Client: The target is Lithostathine-like, from Hyalella azteca.

Target sequence: MELPKLLYHTCEITQACKPGFEAVGGFCYFFSTNAVNFATARSSCPLGSVLAYPSSAAQMADLVAYLNNNKSGITDWWVALTLNAGQWFWSDGTVTTGENLGNSNNEPCARLDAPPNYAPRDNSCTITYRFVCQYK

Starting nanobody, numbered sequentially along the chain: EVQLVESGGGLVQAGGSLRLSCAASGSISGAEKAGWYRQAPGKQRVVVASIHSDGDANYSNSVKGRFTISRDNAKNTVYLQMNSLKPEDTAVYYCWLRYHPDDPYWGQGTQVTVSS

Backbone model:
């Protein structure tokens, strides 16, 4: 019987994201229409979601491809990537590096910068960008 | 505000080259980003190249190694050098400039047609 406990969870996992969220590579994302500073971005994610942390190469690649194919505007997106004690951390604790991720405490927040690569780039947390959230 | 006019498009044989220019009506030195996107018939617009104010250039995988973006702040012009052109590069090419925090300015586009 394919309907029991596992199928229900599998169907729920494969169902479309809640209204306002978009499915990309097995994750559900919310893309803001407004630009805010980093702190406001982090607190403005819809209930059940947090600022996105695409910490694996596969997740990042899927998100970047989606942005290029589905978000034709030229915009940057705040993500949950911050500088702490000289290292850059995704909010899941994963450490990363990048050509445009510096070591200045004046620029300790990062966003996905400029198509077509959307490479992470640092800035002051007070600058306003749109933001992207994901399911926890 | 700022107006953008693309030029340099046209018909070219596969394997050929074109240089697109994007002339701005005002100073581009304050633009933190500039770039090019293209729209092929029946397809969505895709960004093919961008360049940051510090000269850091980024390319889509489909054009990397063949296209070169540059900006000349003294001439208020952004360029796209397109080499080794393929029929799949056929599209309308649009330049854009962004002055944070403002939305980007876009040009009207220039047609590039690559014949096989």
């Amino acid at each position: 019987m394919e309907l029991p406990k596992l199928l229900y969870h599998t169907c729920e996992i494969t169902q479309a994201c809640k209204p306002g969220f978009e499915a990309v590579g097995g994750f559900c994302y919310f893309f803001s229409t407004n630009a805010v500073n980093f702190a406001t971005a982090r607190s403005s994610c819809p209930l059940g979601s947090v600022l996105a942390y695409p910490s694996s190469a596969a997740q990042m690649a899927d998100l970047v491809a989606y942005l290029n194919n589905n978000k034709s505007g030229i915009t940057d997106w705040w993500v949950a990537l911050t500088l702490n004690a000289g290292q850059w951390f995704w909010s899941d604790g994963t450490v990363t590096t990048g050509e445009n991720l510096g070591n200045s405490n004046n620029e300790p927040c990062a966003r996905l910068d400029a198509p077509p690569n959307y490479a992470p780039r640092d800035n002051s947390c007070t600058i306003t960008y749109r933001f992207v959230c994901q399911y926890k | 505000e700022v107006q953008l006019v693309e030029s340099g498009g046209g018909l070219v044989q596969a394997g050929g080259s074109l240089r697109l220019s994007c002339a701005a009506s005002g100073s581009i030195s304050g633009a933190e980003k500039a770039g090019w996107y293209r729209q092929a018939p029946g397809k969505q617009r895709v960004v093919v190249a961008s360049i940051h104010s510090d000269g850091d250039a980024n390319y889509s995988n489909s054009v990397k190694g063949r296209f070169t973006i540059s900006r000349d702040n003294a001439k208020n012009t952004v360029y796209l050098q397109m080499n080794s052109l393929k029929p799949e590069d056929t599209a309308v090419y649009y330049c854009w400039l962004r002055y944070h925090p403002d939305d980007p300015y876009w040009g009207q586009g220039t047609q590039v047609t690559v014949s096989s």

Consultant: Every structure and outcome here is computed, and none is confirmed by experiment.

Client: Before I order H52Y/R98N, does it hurt binding?

Consultant: Yes, predicted binding suffers. In the starting binder, His52 in CDR2 rests against target Arg121, while Arg98 in CDR3 forms a salt bridge with target Asp76 and hydrogen-bonds to the Ile74 backbone. The mutant has no reliable pose. Losing that charge pair may matter, but the substitutions cannot be separated.

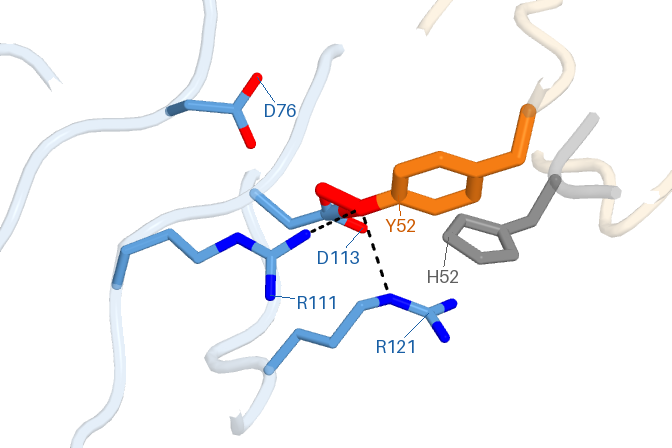
H52Y is shown near target Asp76, Arg111, Asp113 and Arg121, with the old side chain gray, the new one orange and target residues blue. These views use one predicted model apiece and draw its polar contacts as dashes; some don't hold up in repeat predictions, and the text doesn't count them.

Client: Would D54S/N58L/Y59F/R98E make the binder better?

Consultant: Probably not; it looks worse, and its placement is uncertain. Serine cannot keep binder Asp54's salt bridge to target Arg121, and Glu98 could repel target Asp76. Binder Asn58 and Tyr59 also meet the target's Pro116–Asn117 loop, so several causes are possible.

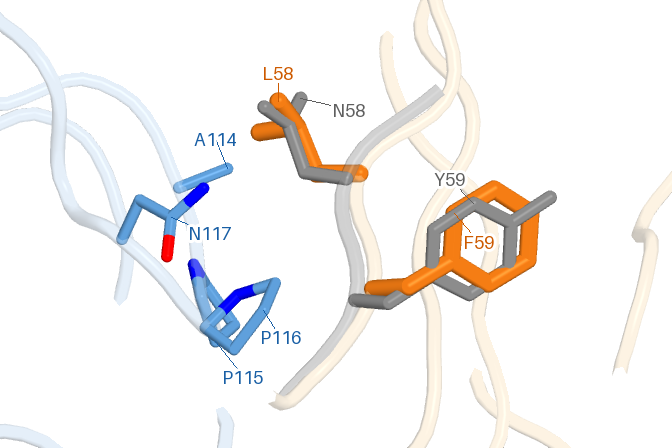
N58L/Y59F is shown with target Pro115, Pro116 and Asn117.

Client: Predict the effect of H52E/D54W on complex formation.

Consultant: It is predicted to be disfavoured. Both original residues contact target Arg121. Glutamate might seem a suitable partner, but Trp54 replaces an existing negative charge with bulk. No dependable pose shows which matters.

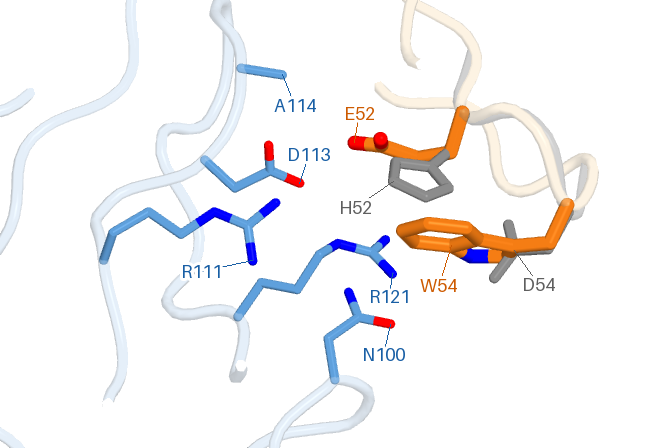
H52E/D54W is overlaid on the earlier pose, near target Arg111, Asp113 and Arg121.

Client: If the starting design acquires Y59H, which way does binding move?

Consultant: Upward, by prediction, making this mutant the incumbent. Binder Tyr59 hydrogen-bonds through its backbone to target Asn117, whereas His59 only grazes Pro116 and Asn117. These contacts do not explain the gain.

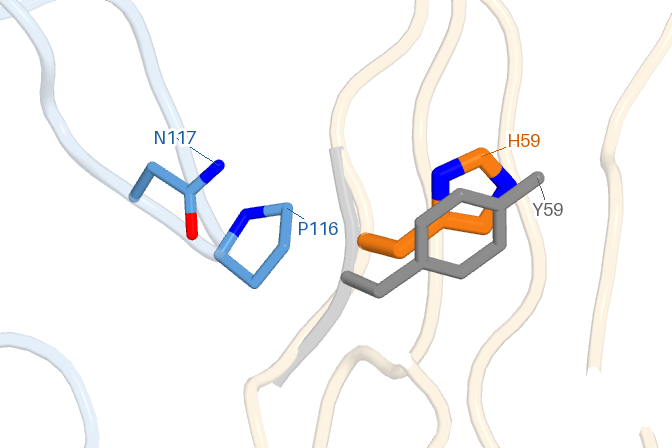
Y59H is shown beside target Pro116 and Asn117.

Client: Is S50K/H52K/D56S/P101V tighter or looser than the incumbent?

Consultant: Much looser in the prediction, with no settled pose. Binder Ser50 hydrogen-bonds to target Pro115's backbone, His52 bonds to target Asp113, and Asp56 pairs with target Arg121; Pro101 hardly reaches target Thr128. Adding lysines while removing an acid plausibly makes CDR2 too positive to face that arginine.

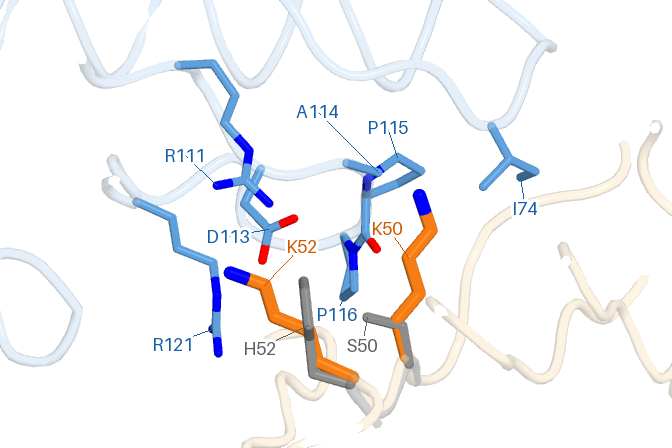
S50K/H52K is overlaid on the earlier pose, near target Asp113, Pro115 and Arg121.

Client: What is the expected outcome of N58F?

Consultant: Binding is expected to be severely impaired. Binder Asn58 lies against target Pro116 and Asn117, hydrogen-bonding to the latter. The mutant cannot be placed reliably, but a large nonpolar ring would forfeit that side chain's bonding ability and might crowd the loop.

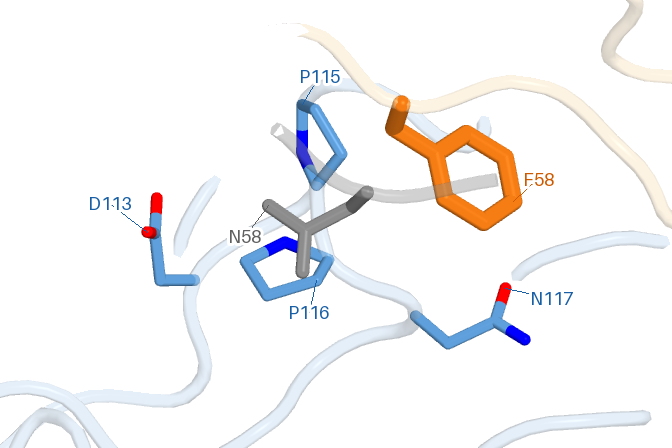
N58F is shown with target Pro115, Pro116 and Asn117.

Client: Before S50R/N58R/H59N/P104I goes on the order sheet, does it hurt binding?

Consultant: Yes, predicted binding falls sharply, and no trustworthy pose emerges. Binder Ser50 and Asn58 hydrogen-bond to the target's Pro115–Asn117 loop, where two arginines may not fit. His59's light touch on that loop and Pro104's contact with target Ile74 are also at stake, so the cause is unresolved.

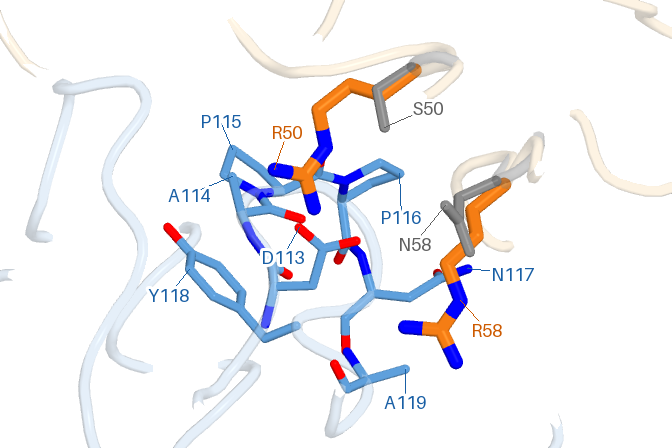
S50R/N58R is overlaid on the earlier pose, along target Asp113 through Ala119.

Client: Would N58K/P104S improve the binder?

Consultant: Probably, yes, and by a lot; it becomes the incumbent. Binder Lys58 trades the contact with target Asn117 for a salt bridge to Glu99. In CDR3, Ser104 hydrogen-bonds to target Gly73's backbone, replacing proline's contact with Ile74. The pose shifts: framework Tyr37 also bonds to target Gly73, while binder Asp56 loses its bond to target Asn100. The new polar pairings plausibly help, though neither substitution earns sole credit.

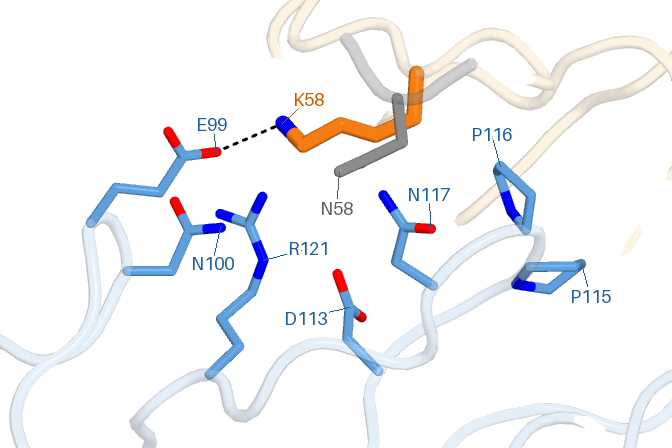
N58K is shown with target Glu99, Asn100, Pro116 and Asn117.

Client: What does H52W do to complex formation?

Consultant: It is predicted to be strongly disfavoured. Binder His52 sits against target Arg121, and tryptophan may be too large there. That is an inference, since the mutant's pose is uncertain.

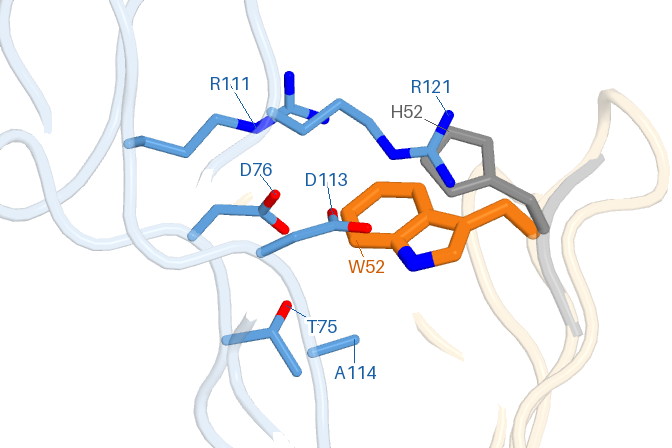
H52W is overlaid on the earlier pose, near target Arg111, Asp113 and Arg121.

Client: Suppose the incumbent acquires S104L. Where does binding go?

Consultant: Steeply downward, by prediction, leaving no clear pose. Leucine lacks the hydroxyl that binder Ser104 can offer target Gly73's backbone, suggesting that this spot suits a small polar residue.

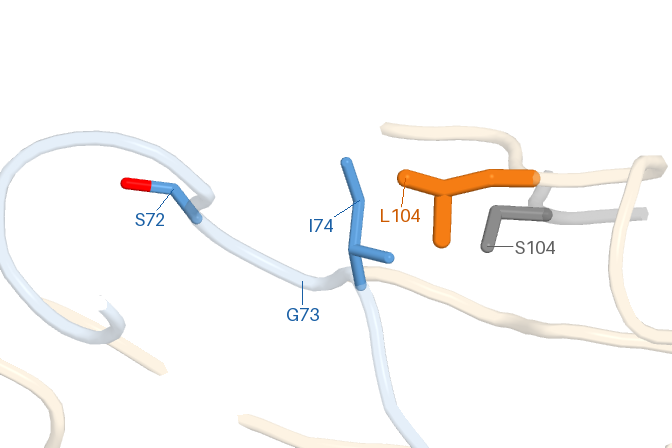
S104L is shown beside target Ser72, Gly73 and Ile74.

Client: Is E32L/R98N a tighter or looser binder?

Consultant: Looser, as modelled. Glu32 in the binder's CDR1 pairs with target Arg111 and hydrogen-bonds to Tyr129; leucine makes no lasting contact. Binder Arg98 hydrogen-bonds to target Thr75, whereas the shorter asparagine only brushes Thr75 and Asp76. Either loss could contribute.

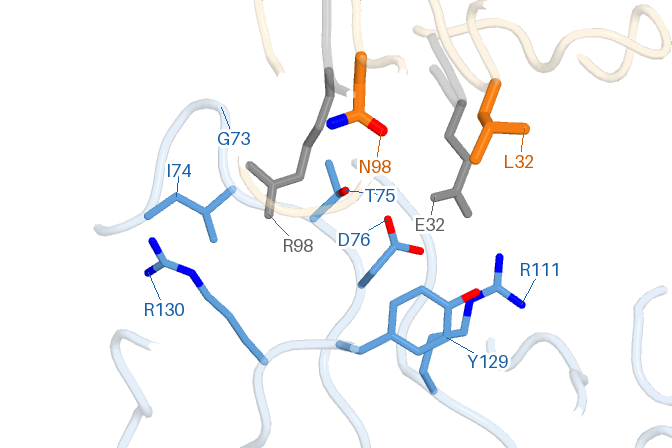
E32L/R98N is shown with target Thr75, Asp76, Arg111 and Tyr129.

Client: Give me the expected outcome of D56G/D102E.

Consultant: Predicted binding is far below the incumbent's. Binder Asp56 and Asp102 form salt bridges with target Arg121 and Arg130, respectively. Glycine removes one charge and glutamate lengthens the other's reach, but without a credible pose or separate mutants, neither takes the blame.

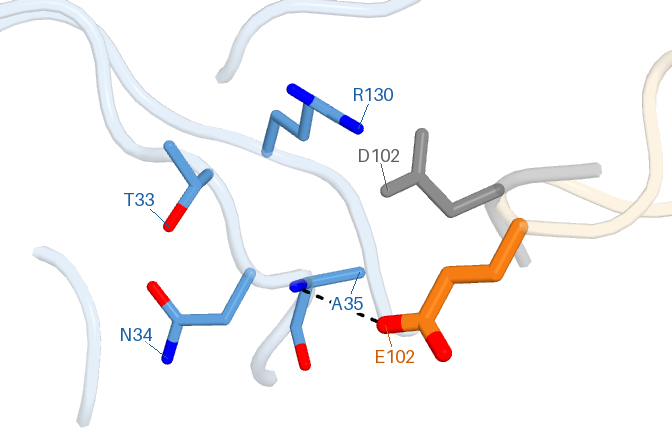
D102E is shown with target Asn34, Ala35 and Arg130.

Client: Before I order S29A/E32D/R98Y/D103L, does binding suffer?

Consultant: No, predicted binding improves, and this becomes the incumbent. Binder Tyr98 keeps arginine's hydrogen bond to target Thr75's backbone, adds one to Asp76, and removes a positive charge near Arg130. That may outweigh binder Asp32 losing glutamate's salt bridge and sitting near target Asp76 and Asp113. Binder positions 29 and 103 make no stable contact before or after, and no substitution's effect is isolated.

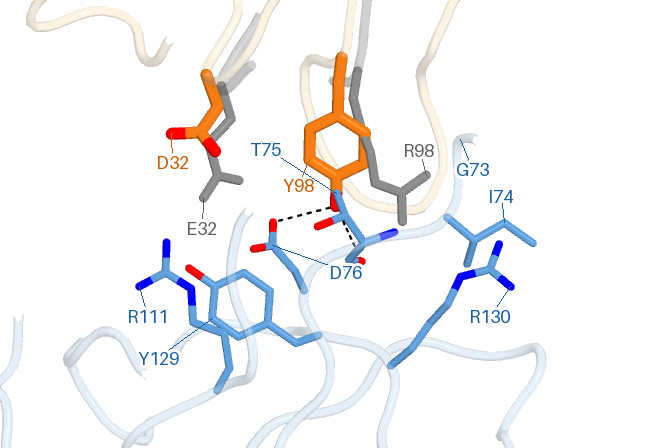
E32D/R98Y is shown with target Thr75, Asp76, Arg111 and Arg130.

Client: Would K33M/K58G/Y98G/P101I make it better?

Consultant: Probably not; it looks far worse. Binder Met33 touches target Ala114 but loses lysine's salt bridges to Asp76 and Asp113. Gly58 gives up the bridge to target Glu99, and Gly98 loses tyrosine's contacts. Ile101 still meets target Ala35 and Tyr129, so the lost polar network is the likelier cause.

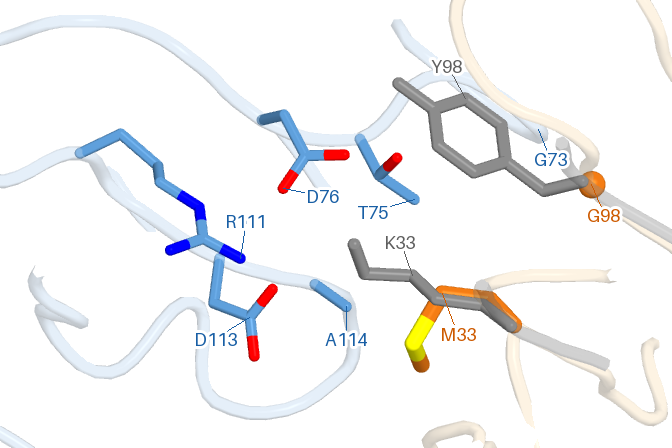
K33M/Y98G is shown with target Thr75, Asp76, Asp113 and Ala114.

Client: Predict how D56E affects complex formation.

Consultant: It is predicted to be about unchanged, so the incumbent stays. Either acid pairs with target Arg121 while lying near Glu99, suggesting that charge matters more than length here.

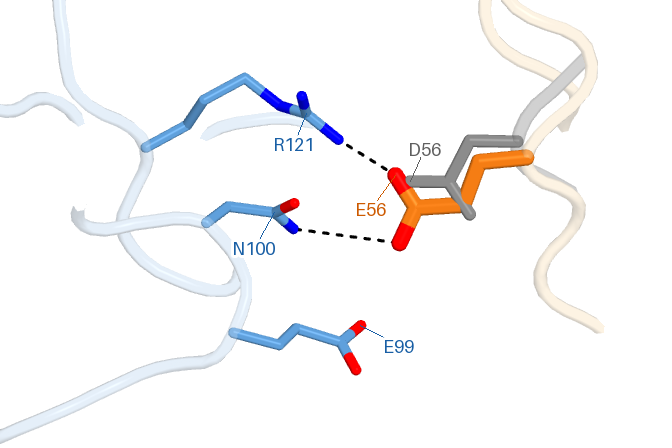
D56E is shown with target Glu99, Asn100 and Arg121.

Client: With S50L/P101K, which way would binding move?

Consultant: Downward, the prediction says. Binder Leu50 touches target Ala114 and Pro115 but loses serine's hydrogen bond to the backbone. Lys101 only skims target Thr128, whereas proline nestles against Ala35 and Tyr129. Both changes may cost something.

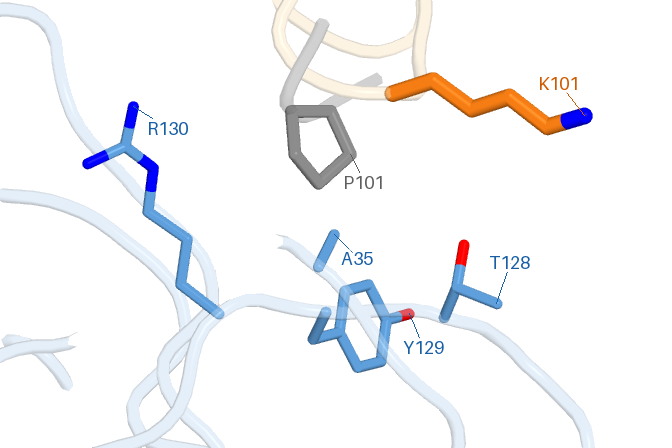
P101K is shown with target Ala35, Thr128, Tyr129 and Arg130.

Client: Is D32E/H52R/H59Y/Y98N tighter or looser than the incumbent?

Consultant: Looser, as computed. Binder Arg52 turns histidine's hydrogen bond with target Asp113 into a salt bridge, but brings positive charge near Arg111 and Arg121. Asn98 touches target Thr75 without tyrosine's hydrogen bonds. Binder Glu32 makes no steady contact, and position 59 stays peripheral. Repulsion and lost bonds may explain the decline.

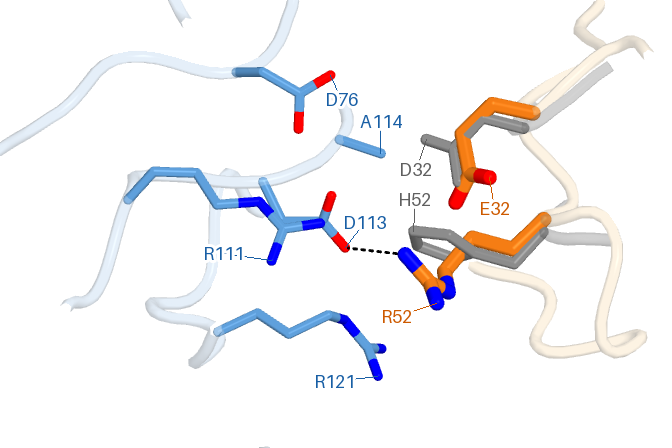
D32E/H52R is shown with target Asp76, Arg111, Asp113 and Arg121.

Client: Which design comes out best?

Consultant: The one carrying S29A/E32D/N58K/Y59H/R98Y/D103L/P104S. It is predicted to bind far better than the start, with a confidently modelled interface.

Its sequence: EVQLVESGGGLVQAGGSLRLSCAASGSIAGADKAGWYRQAPGKQRVVVASIHSDGDAKHSNSVKGRFTISRDNAKNTVYLQMNSLKPEDTAVYYCWLYYHPDLSYWGQGTQVTVSS

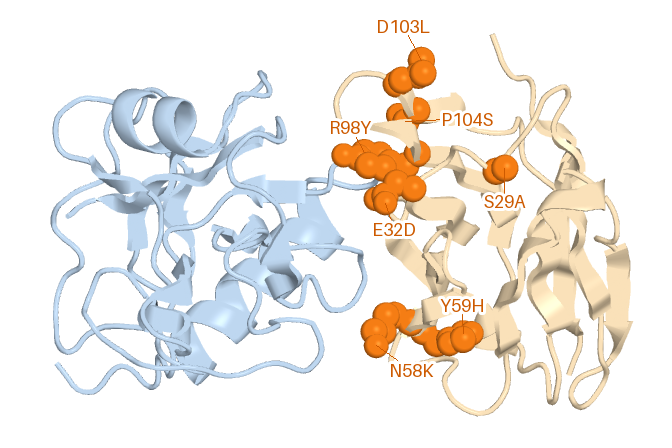
The whole final complex shows the target in pale blue and the binder in pale orange, with side chains that differ from the start as orange spheres.

Client: What does this target want from a binder?

Consultant: The predictions favour charges matched to their local partners: binder Lys33 against target Asp76 and Asp113, Lys58 against target Glu99, and either acid at binder position 56 against target Arg121. They also favour tyrosine at binder position 98, hydrogen-bonding to target Thr75 and Asp76.

Elsewhere they favour compact binder residues: Ser50 at target Pro115, His52 between target Asp113 and Arg121, Pro101 against target Ala35 and Tyr129, and serine at 104, although its bond to target Gly73 is not evident in the final complex. The framework contributes too, with Tyr37 at target Gly73 and Val47 on target Pro115 and Pro116.

They argue most directly against bulky hydrophobic residues at binder positions 52, 58 and 104. Removing the salt bridges or shortening residue 98 also looks unfavourable, though that evidence comes from combined substitutions.